Editing a minibinder against a Zierdtviridae thioredoxin domain

A phenylalanine stood in the middle of a hydrophobic leucine-phenylalanine-valine loop at the binding site. The target was a thioredoxin domain-containing protein from unclassified Zierdtviridae, and the binder was an 80-residue minibinder.

Target sequence: MTGLNPERVDQKYLDENVLHREGTPHLVYVTGDDDFYKRLVYPVLEEVISSTDGDMTVVEVDAFGDATFPADYQVLFVPTMFFFRRGEVQQSVTGIIPTDILMELARGACKPTTAEMLAEQLREAQEKTGQG

Starting binder: MMTVEEKKRRLVEINEEQRELYPNSPYDFAELAKRVSTAEEAAALIEEVKKGDPDDPSYYFVLHSLRFLALINAEEEREQ

Folding the sequences together gives this model.
């Protein structure tokens, strides 16, 4: 466990690492400047990240700062969390929710969709048969 | 794109949903929002709410909702 201290990122980071088809799994945590929510939420996020074997990167975005992401995604409440995979929102959470529910959502967001799973299964079957 | 009025309505709706999850919250954002017509009034109300209990999670989401309300009113003032 790396001790969760998410980097606060700007719009350029989001555009380059999150908001495109090659974007890796990210939890984008839109927040304000108070420490209370961080104390409440960070232990849970550490557990979730650990359960994903480090596949999910957590970053913070200032809800009231210079990035356009909060307005672009219609954020009107803090905290708001977005789970991204391959440039697409997998799940979003507005407000404070029970810890066990948040963990279930995060684990689900790291999994391929049913469509992605079927496409991958077809590709794997083609590779095993040597069929091009 | 949401209009200013749609943003204000949505903000109240979100706070009502959060209030249902925290039924002991002393804050009624819908009533607080009725007291705000300008960004300056939102800022004044933020100072009043800060006197509340910071151990209550609803304290924080109400304060941040007032910050959003201030931004929405400031946007409206610039567009008129």
């Amino acid at each position: 466990m790396t001790g969760l201290n998410p980097e606060r990122v700007d719009q350029k980071y989001l555009d380059e690492n999150v908001l495109h088809r090659e974007g890796t799994p990210h939890l984008v945590y839109v927040t304000g400047d108070d420490d209370f929510y961080k104390r409440l939420v960070y232990p849970v996020l550490e557990e979730v990240i650990s359960s994903t074997d480090g596949d999910m990167t957590v970053v913070e975005v200032d809800a009231f700062g210079d990035a356009t992401f909060p307005a672009d995604y219609q954020v009107l409440f803090v905290p708001t969390m977005f789970f991204f995979r391959r440039g697409e929102v997998q799940q979003s959470v507005t407000g404070i929710i029970p810890t066990d529910i948040l963990m279930e959502l995060a684990r689900g967001a790291c999994k391929p969709t049913t469509a992605e799973m079927l496409a991958e299964q077809l590709r794997e079957a083609q590779e095993k048969t040597g069929q091009g | 794109m949401m209009t200013v009025e749609e943003k204000k309505r949505r903000l109240v709706e979100i706070n009502e949903e959060q209030r249902e999850l925290y039924p002991n919250s002393p804050y009624d954002f819908a009533e607080l929002a009725k007291r705000v017509s300008t960004a300056e009034e939102a800022a004044a109300l933020i100072e009043e709410v800060k006197k509340g209990d910071p151990d209550d999670p609803s304290y924080y989401f109400v304060l941040h909702s007032l910050r959003f309300l201030a931004l929405i009113n400031a946007e409206e003032e610039r567009e008129q």

Structures and binding outcomes alike were computed, and none was tested by experiment. The binder's first and fourth helices lay against the target's Leu76, Phe77 and Val78. The first also reached the target's Ile96, and the fourth its Phe64 and an acidic loop around Asp34. Each mutant carried two edits to the current lead, initially the starting binder.

F61E and F68V altered the fourth helix. Phe61 had touched the target's Phe77, its backbone hydrogen-bonding to Tyr37, while Phe68 had nestled among the target's Phe64 and Val75 through Val78. With these edits, the predicted hold loosened sharply. No reliable pose emerged, probably because a charge and a small side chain were poor substitutes for rings on a greasy surface.

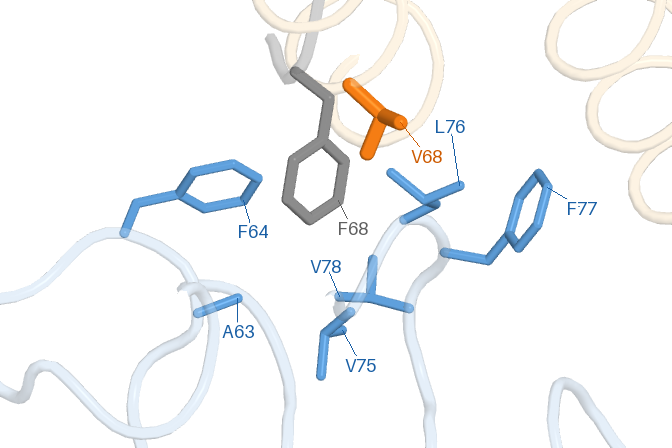
F68V beside target Phe64 and Val75 through Val78, with the old side chain gray, the new one orange and target residues blue. Here and below, any dashes link polar atoms that lie close in one sampled model; the text goes by what most predictions agree on, which may be fewer bonds.

L21V shortened a first-helix residue that had grazed the target's Ile96, and A33V enlarged a second-helix residue with no steady target contact. Once they were adopted, the binder was predicted to bind more tightly, and this mutant became the current lead. Neither position changed partners, though the binder's His64 gained the target's Gly32 and its Tyr60 lost Phe36. The contacts offered no clear explanation.

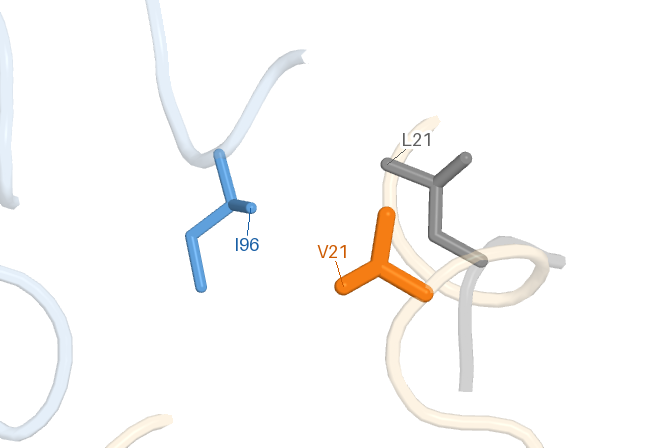
L21V near target Ile96, with the old binder laid onto the new pose.

Q18W replaced a first-helix glutamine that had touched the target's Phe77 and Gly95 and hydrogen-bonded to the Ile96 backbone. R67F replaced a fourth-helix arginine that lay against the target's Phe64 and, in this lead, formed a salt bridge with Asp33. After these edits, the modelled hold was far looser than the current lead's. The pose became uncertain, plausibly because the rings could not reproduce either polar link.

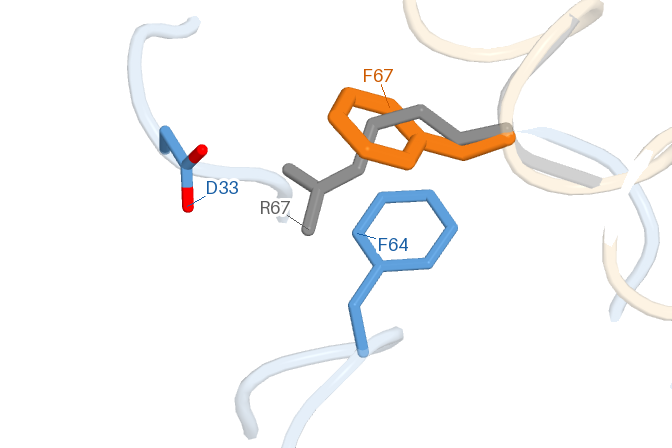
R67F overlaid on the earlier pose, near target Asp33 and Phe64.

K7F changed a first-helix lysine that had brushed the target's Leu76, and Y22F a loop tyrosine resting on its Ile96. This mutant seemed, by prediction, to bind far less strongly. Both new rings met those same partners, while the binder's Met2 lost the target's Gln74 and its Tyr60 regained Phe36. Such small shifts hardly explained the drop.

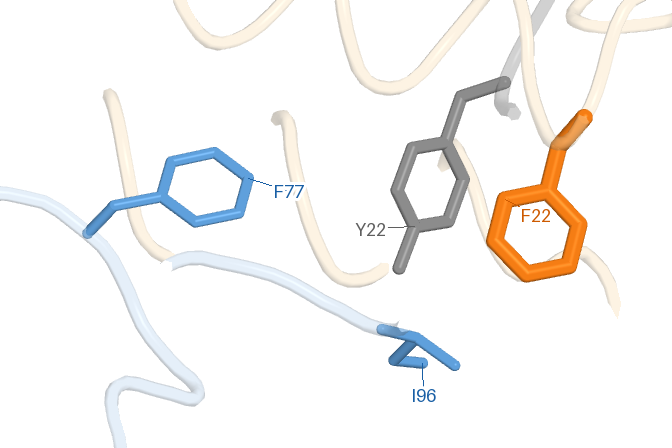
Y22F beside target Phe77 and Ile96.

Y60H and F68I changed fourth-helix rings that had touched, respectively, the target's Asp34 and its hydrophobic patch from Phe64 to Val78. With them, the computed hold loosened. His60 reached the target's Asp34, Phe36 and Tyr37, but Ile68 lost Val75 and Val78. Incomplete filling of the patch may have outweighed the gains.

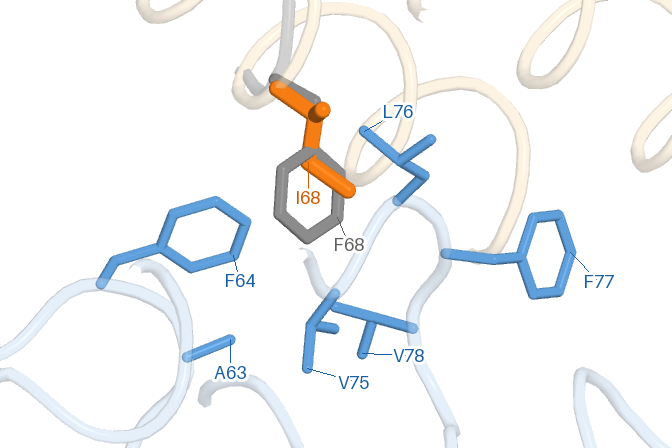
F68I among target Phe64 and Val75 through Val78.

K7Q removed the charge skimming the target's Leu76, and F68L replaced the ring in the hydrophobic patch. Once both were in place, expected binding was far looser. The model found no dependable pose. Leucine, though greasy, presumably lacked the broad face of phenylalanine, but K7Q could also have contributed.

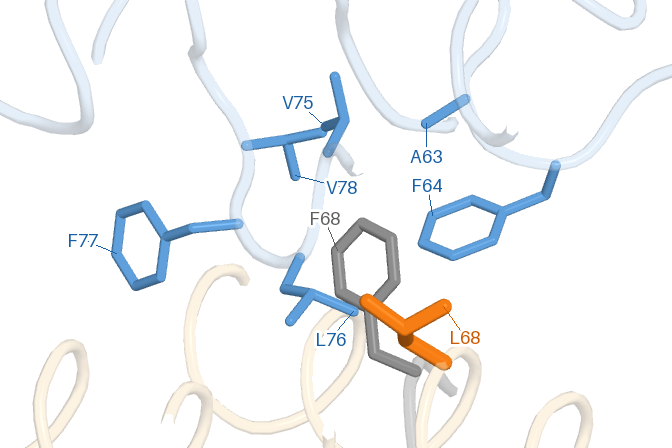
F68L overlaid on the earlier pose, among target Phe64 and Val75 through Val78.

K7L and I14L edited the first helix, where Lys7 had grazed the target's Leu76 and Ile14 had touched Leu76 and Phe77. Afterward, the predicted hold was much looser than the current lead's. Leu7 settled against the target's Leu76, Leu14 traded Leu76 for Thr94, and Met2 again lost Gln74. Isoleucine's branching may have fitted better, or the lysine may have mattered beyond its light contact.

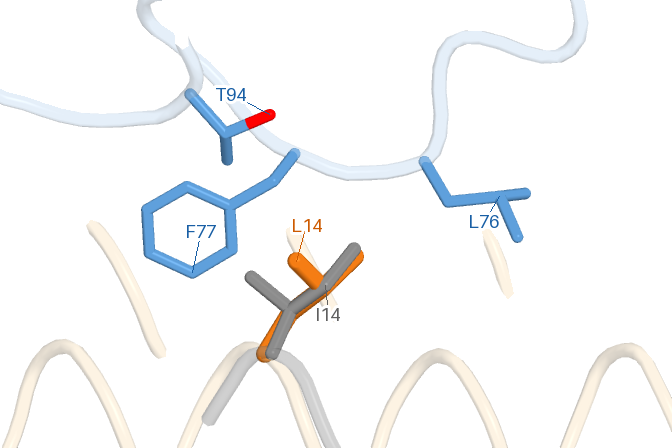
I14L near target Leu76, Phe77 and Thr94.

M2I changed an N-terminal loop residue lying against the target's Gln74, and I14F the isoleucine on its Leu76 and Phe77. The mutant appeared to bind less strongly in the model. Ile2 kept its partner, but Phe14 retained only the target's Phe77, with which the binder's Gln18 lost touch. The larger ring may have crowded its neighbor.

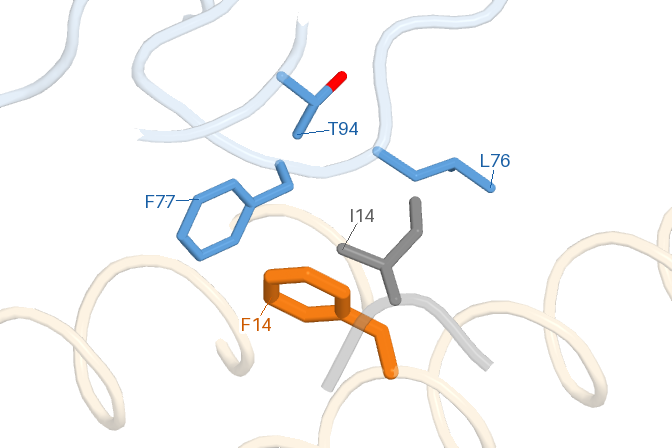
I14F near target Leu76, Phe77 and Thr94.

R67D reversed the charge paired with the target's Asp33, and F68V shrank the adjacent ring in the hydrophobic patch. With this pair, the predicted hold loosened greatly. No convincing pose remained, as might follow from setting acid against acid while underfilling the patch.

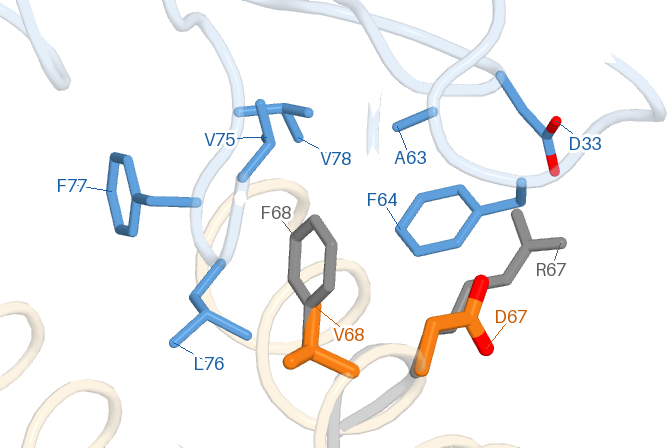
F68V and R67D overlaid on the earlier pose, near target Asp33, Phe64 and Leu76 through Val78.

M1T altered the N-terminal residue, which had only brushed the target's Gln74, and L11F a first-helix residue just within reach of its Leu76. Once they were adopted, modelled binding was tighter, and the mutant became the current lead. Both contacts stayed marginal and did not account for the gain. Phe11 might have braced the binder's own helices.

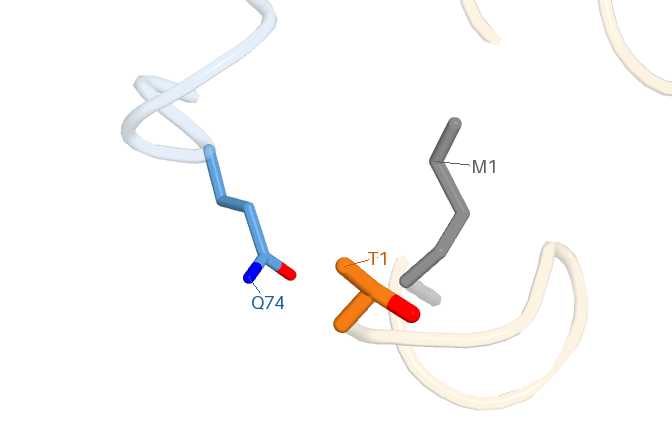
M1T near target Gln74.

I14R and Y60K put positive charges where Ile14 had touched the target's Phe77 and, in this lead, Thr94, and where Tyr60 had touched Asp34. After these edits, the computed hold was far looser. The binder could not be placed with confidence. Lysine near an acid looked reasonable, but arginine probably suited the nonpolar site poorly.

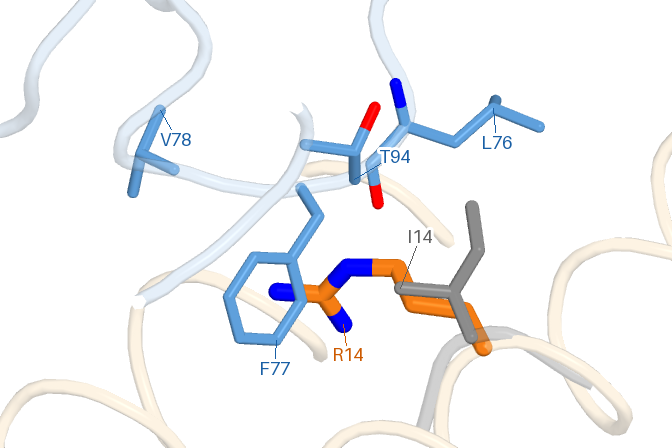
I14R overlaid on the earlier pose, near target Leu76, Phe77, Val78 and Thr94.

I14M replaced the same isoleucine, and R67I the arginine spanning the target's Asp33 and Phe64. It seemed from the prediction that this mutant bound much less strongly. Its pose was unresolved. Isoleucine could not form the salt bridge, and flexible methionine may have offered less firm support.

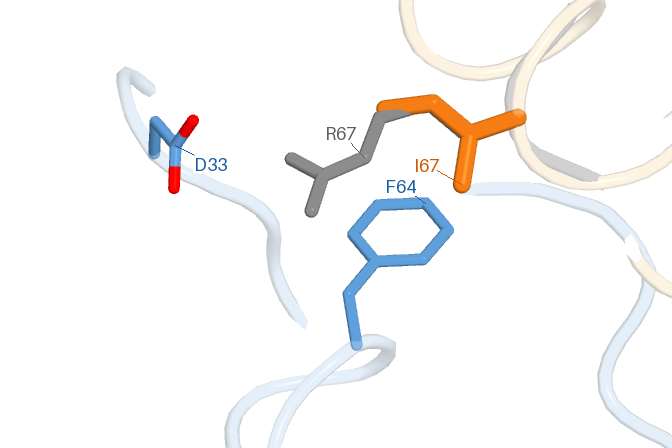
R67I overlaid on the earlier pose, near target Asp33 and Phe64.

V21L restored leucine where valine now rested on the target's Ile96, and V62E charged a fourth-helix position without steady target contact. With these edits, the predicted hold tightened, and the mutant became the current lead. Leu21 kept the Ile96 contact and Glu62 made no lasting one, leaving the gain unexplained. Opposite swaps at position 21 had now each accompanied an improvement, suggesting that either residue was tolerated.

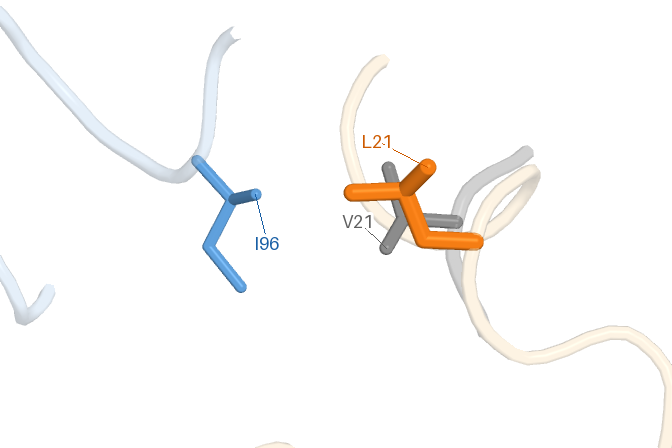
V21L beside target Ile96.

K7Y and Y60M replaced residues resting on the target's Leu76 and Asp34, respectively. Once they were introduced, the binder was expected to bind far more loosely. Tyr7 added the target's Gln74 to Leu76, while Met60 shifted to Asp33. Losing the lysine's charge or the ring beside the acidic loop may have cost more than the added contact returned.

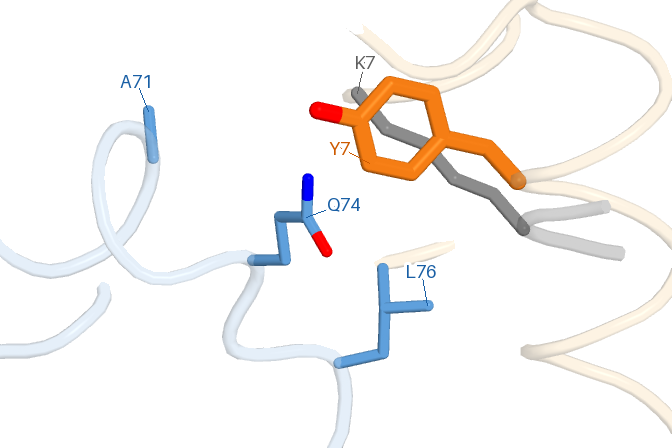
K7Y near target Ala71, Gln74 and Leu76.

M2I and Q18W were combined, replacing the methionine on the target's Gln74 and the glutamine bonded to its Ile96 backbone. After these edits, the modelled hold was looser than the current lead's. Ile2 kept its contact and Trp18 still touched the target's Phe77 and Gly95, but the hydrogen bond vanished and Ile14 lost Thr94. Bulk apparently could not replace a well-placed amide.

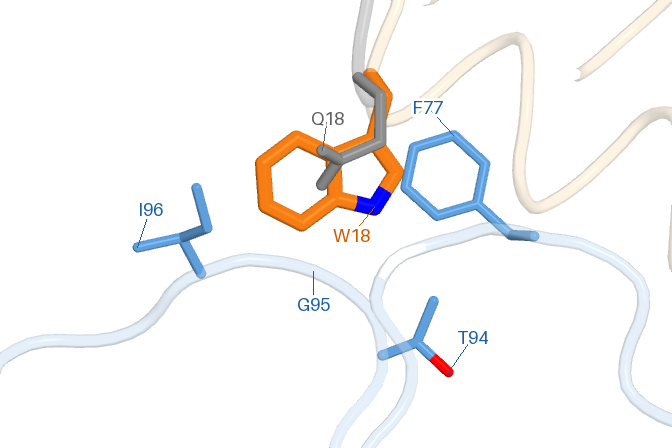
Q18W near target Phe77, Thr94, Gly95 and Ile96.

H64M replaced a fourth-helix histidine that had touched the target's Gly32, Phe64 and Val78 and hydrogen-bonded to the Asp33 backbone, while F68Y added a hydroxyl to the ring in the hydrophobic patch. Predicted binding appeared far weaker. No trustworthy pose was found. Methionine could not donate that bond, and the hydroxyl may have been awkward to bury.

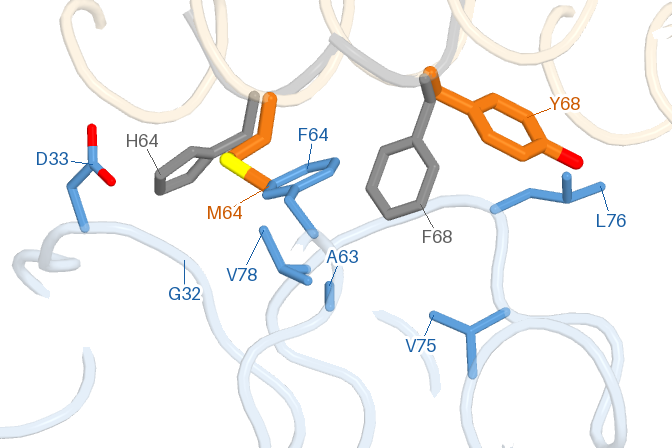
F68Y and H64M overlaid on the earlier pose, near target Gly32, Asp33, Phe64, Leu76 and Val78.

K7I and R10Y removed two first-helix positive charges, both on side chains lying against the target's Leu76. With them, the computed hold loosened markedly. Both replacements still met Leu76, and Tyr10 also reached the target's Gln74, so the contacts did not explain the loss. Weaker attraction to an overall acidic target was one possibility.

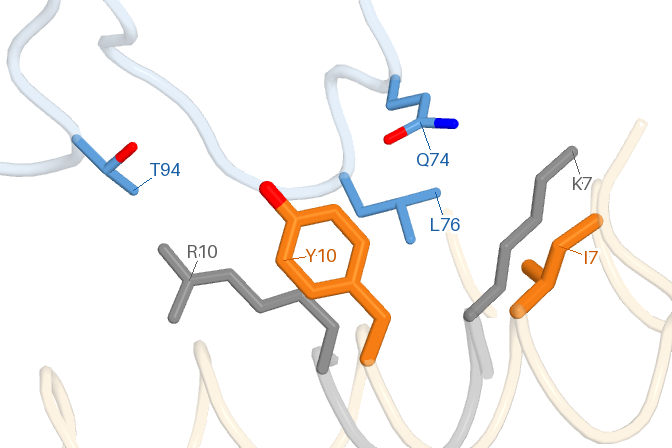
R10Y and K7I near target Gln74, Leu76 and Thr94.

The best design was the lead produced by V21L and V62E. It differed from the start by M1T, L11F, A33V and V62E, and had a confidently modelled interface and far better predicted binding.

Final binder: TMTVEEKKRRFVEINEEQRELYPNSPYDFAELVKRVSTAEEAAALIEEVKKGDPDDPSYYFELHSLRFLALINAEEEREQ

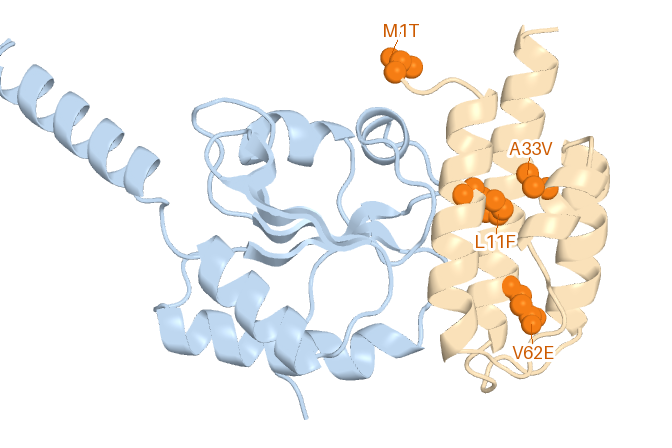
The final complex, with the target pale blue, the binder pale orange and side chains that differ from the start as orange spheres.

Because edits came in pairs, no single one could be credited or blamed, but the predictions favored a consistent arrangement. The binder's Phe68 filled the patch formed by the target's Phe64 and Val75 through Val78. The binder's Ile14 and Phe61 covered the target's Phe77, with Leu71, Ile72 and Leu21 adding nonpolar contact to the target's Phe64, Leu76 and Ile96, respectively.

Around that core, the predictions favored polar partners: the binder's Arg67 for the target's Asp33 side chain, His64 for the Asp33 backbone, Gln18 for the Ile96 backbone and Tyr60 beside Asp34. They also favored keeping the long, basic side chains of Lys7 and Arg10 along the target's Leu76, and Met2 by its Gln74.

The changes to avoid, by these predictions, were shrinking or hydroxylating Phe68, reshaping Ile14, putting charge against the target's Phe77, and trading the binder's polar contacts for hydrophobic bulk. The predicted gains all came from edits at or beyond the rim of the interface, with its center left intact.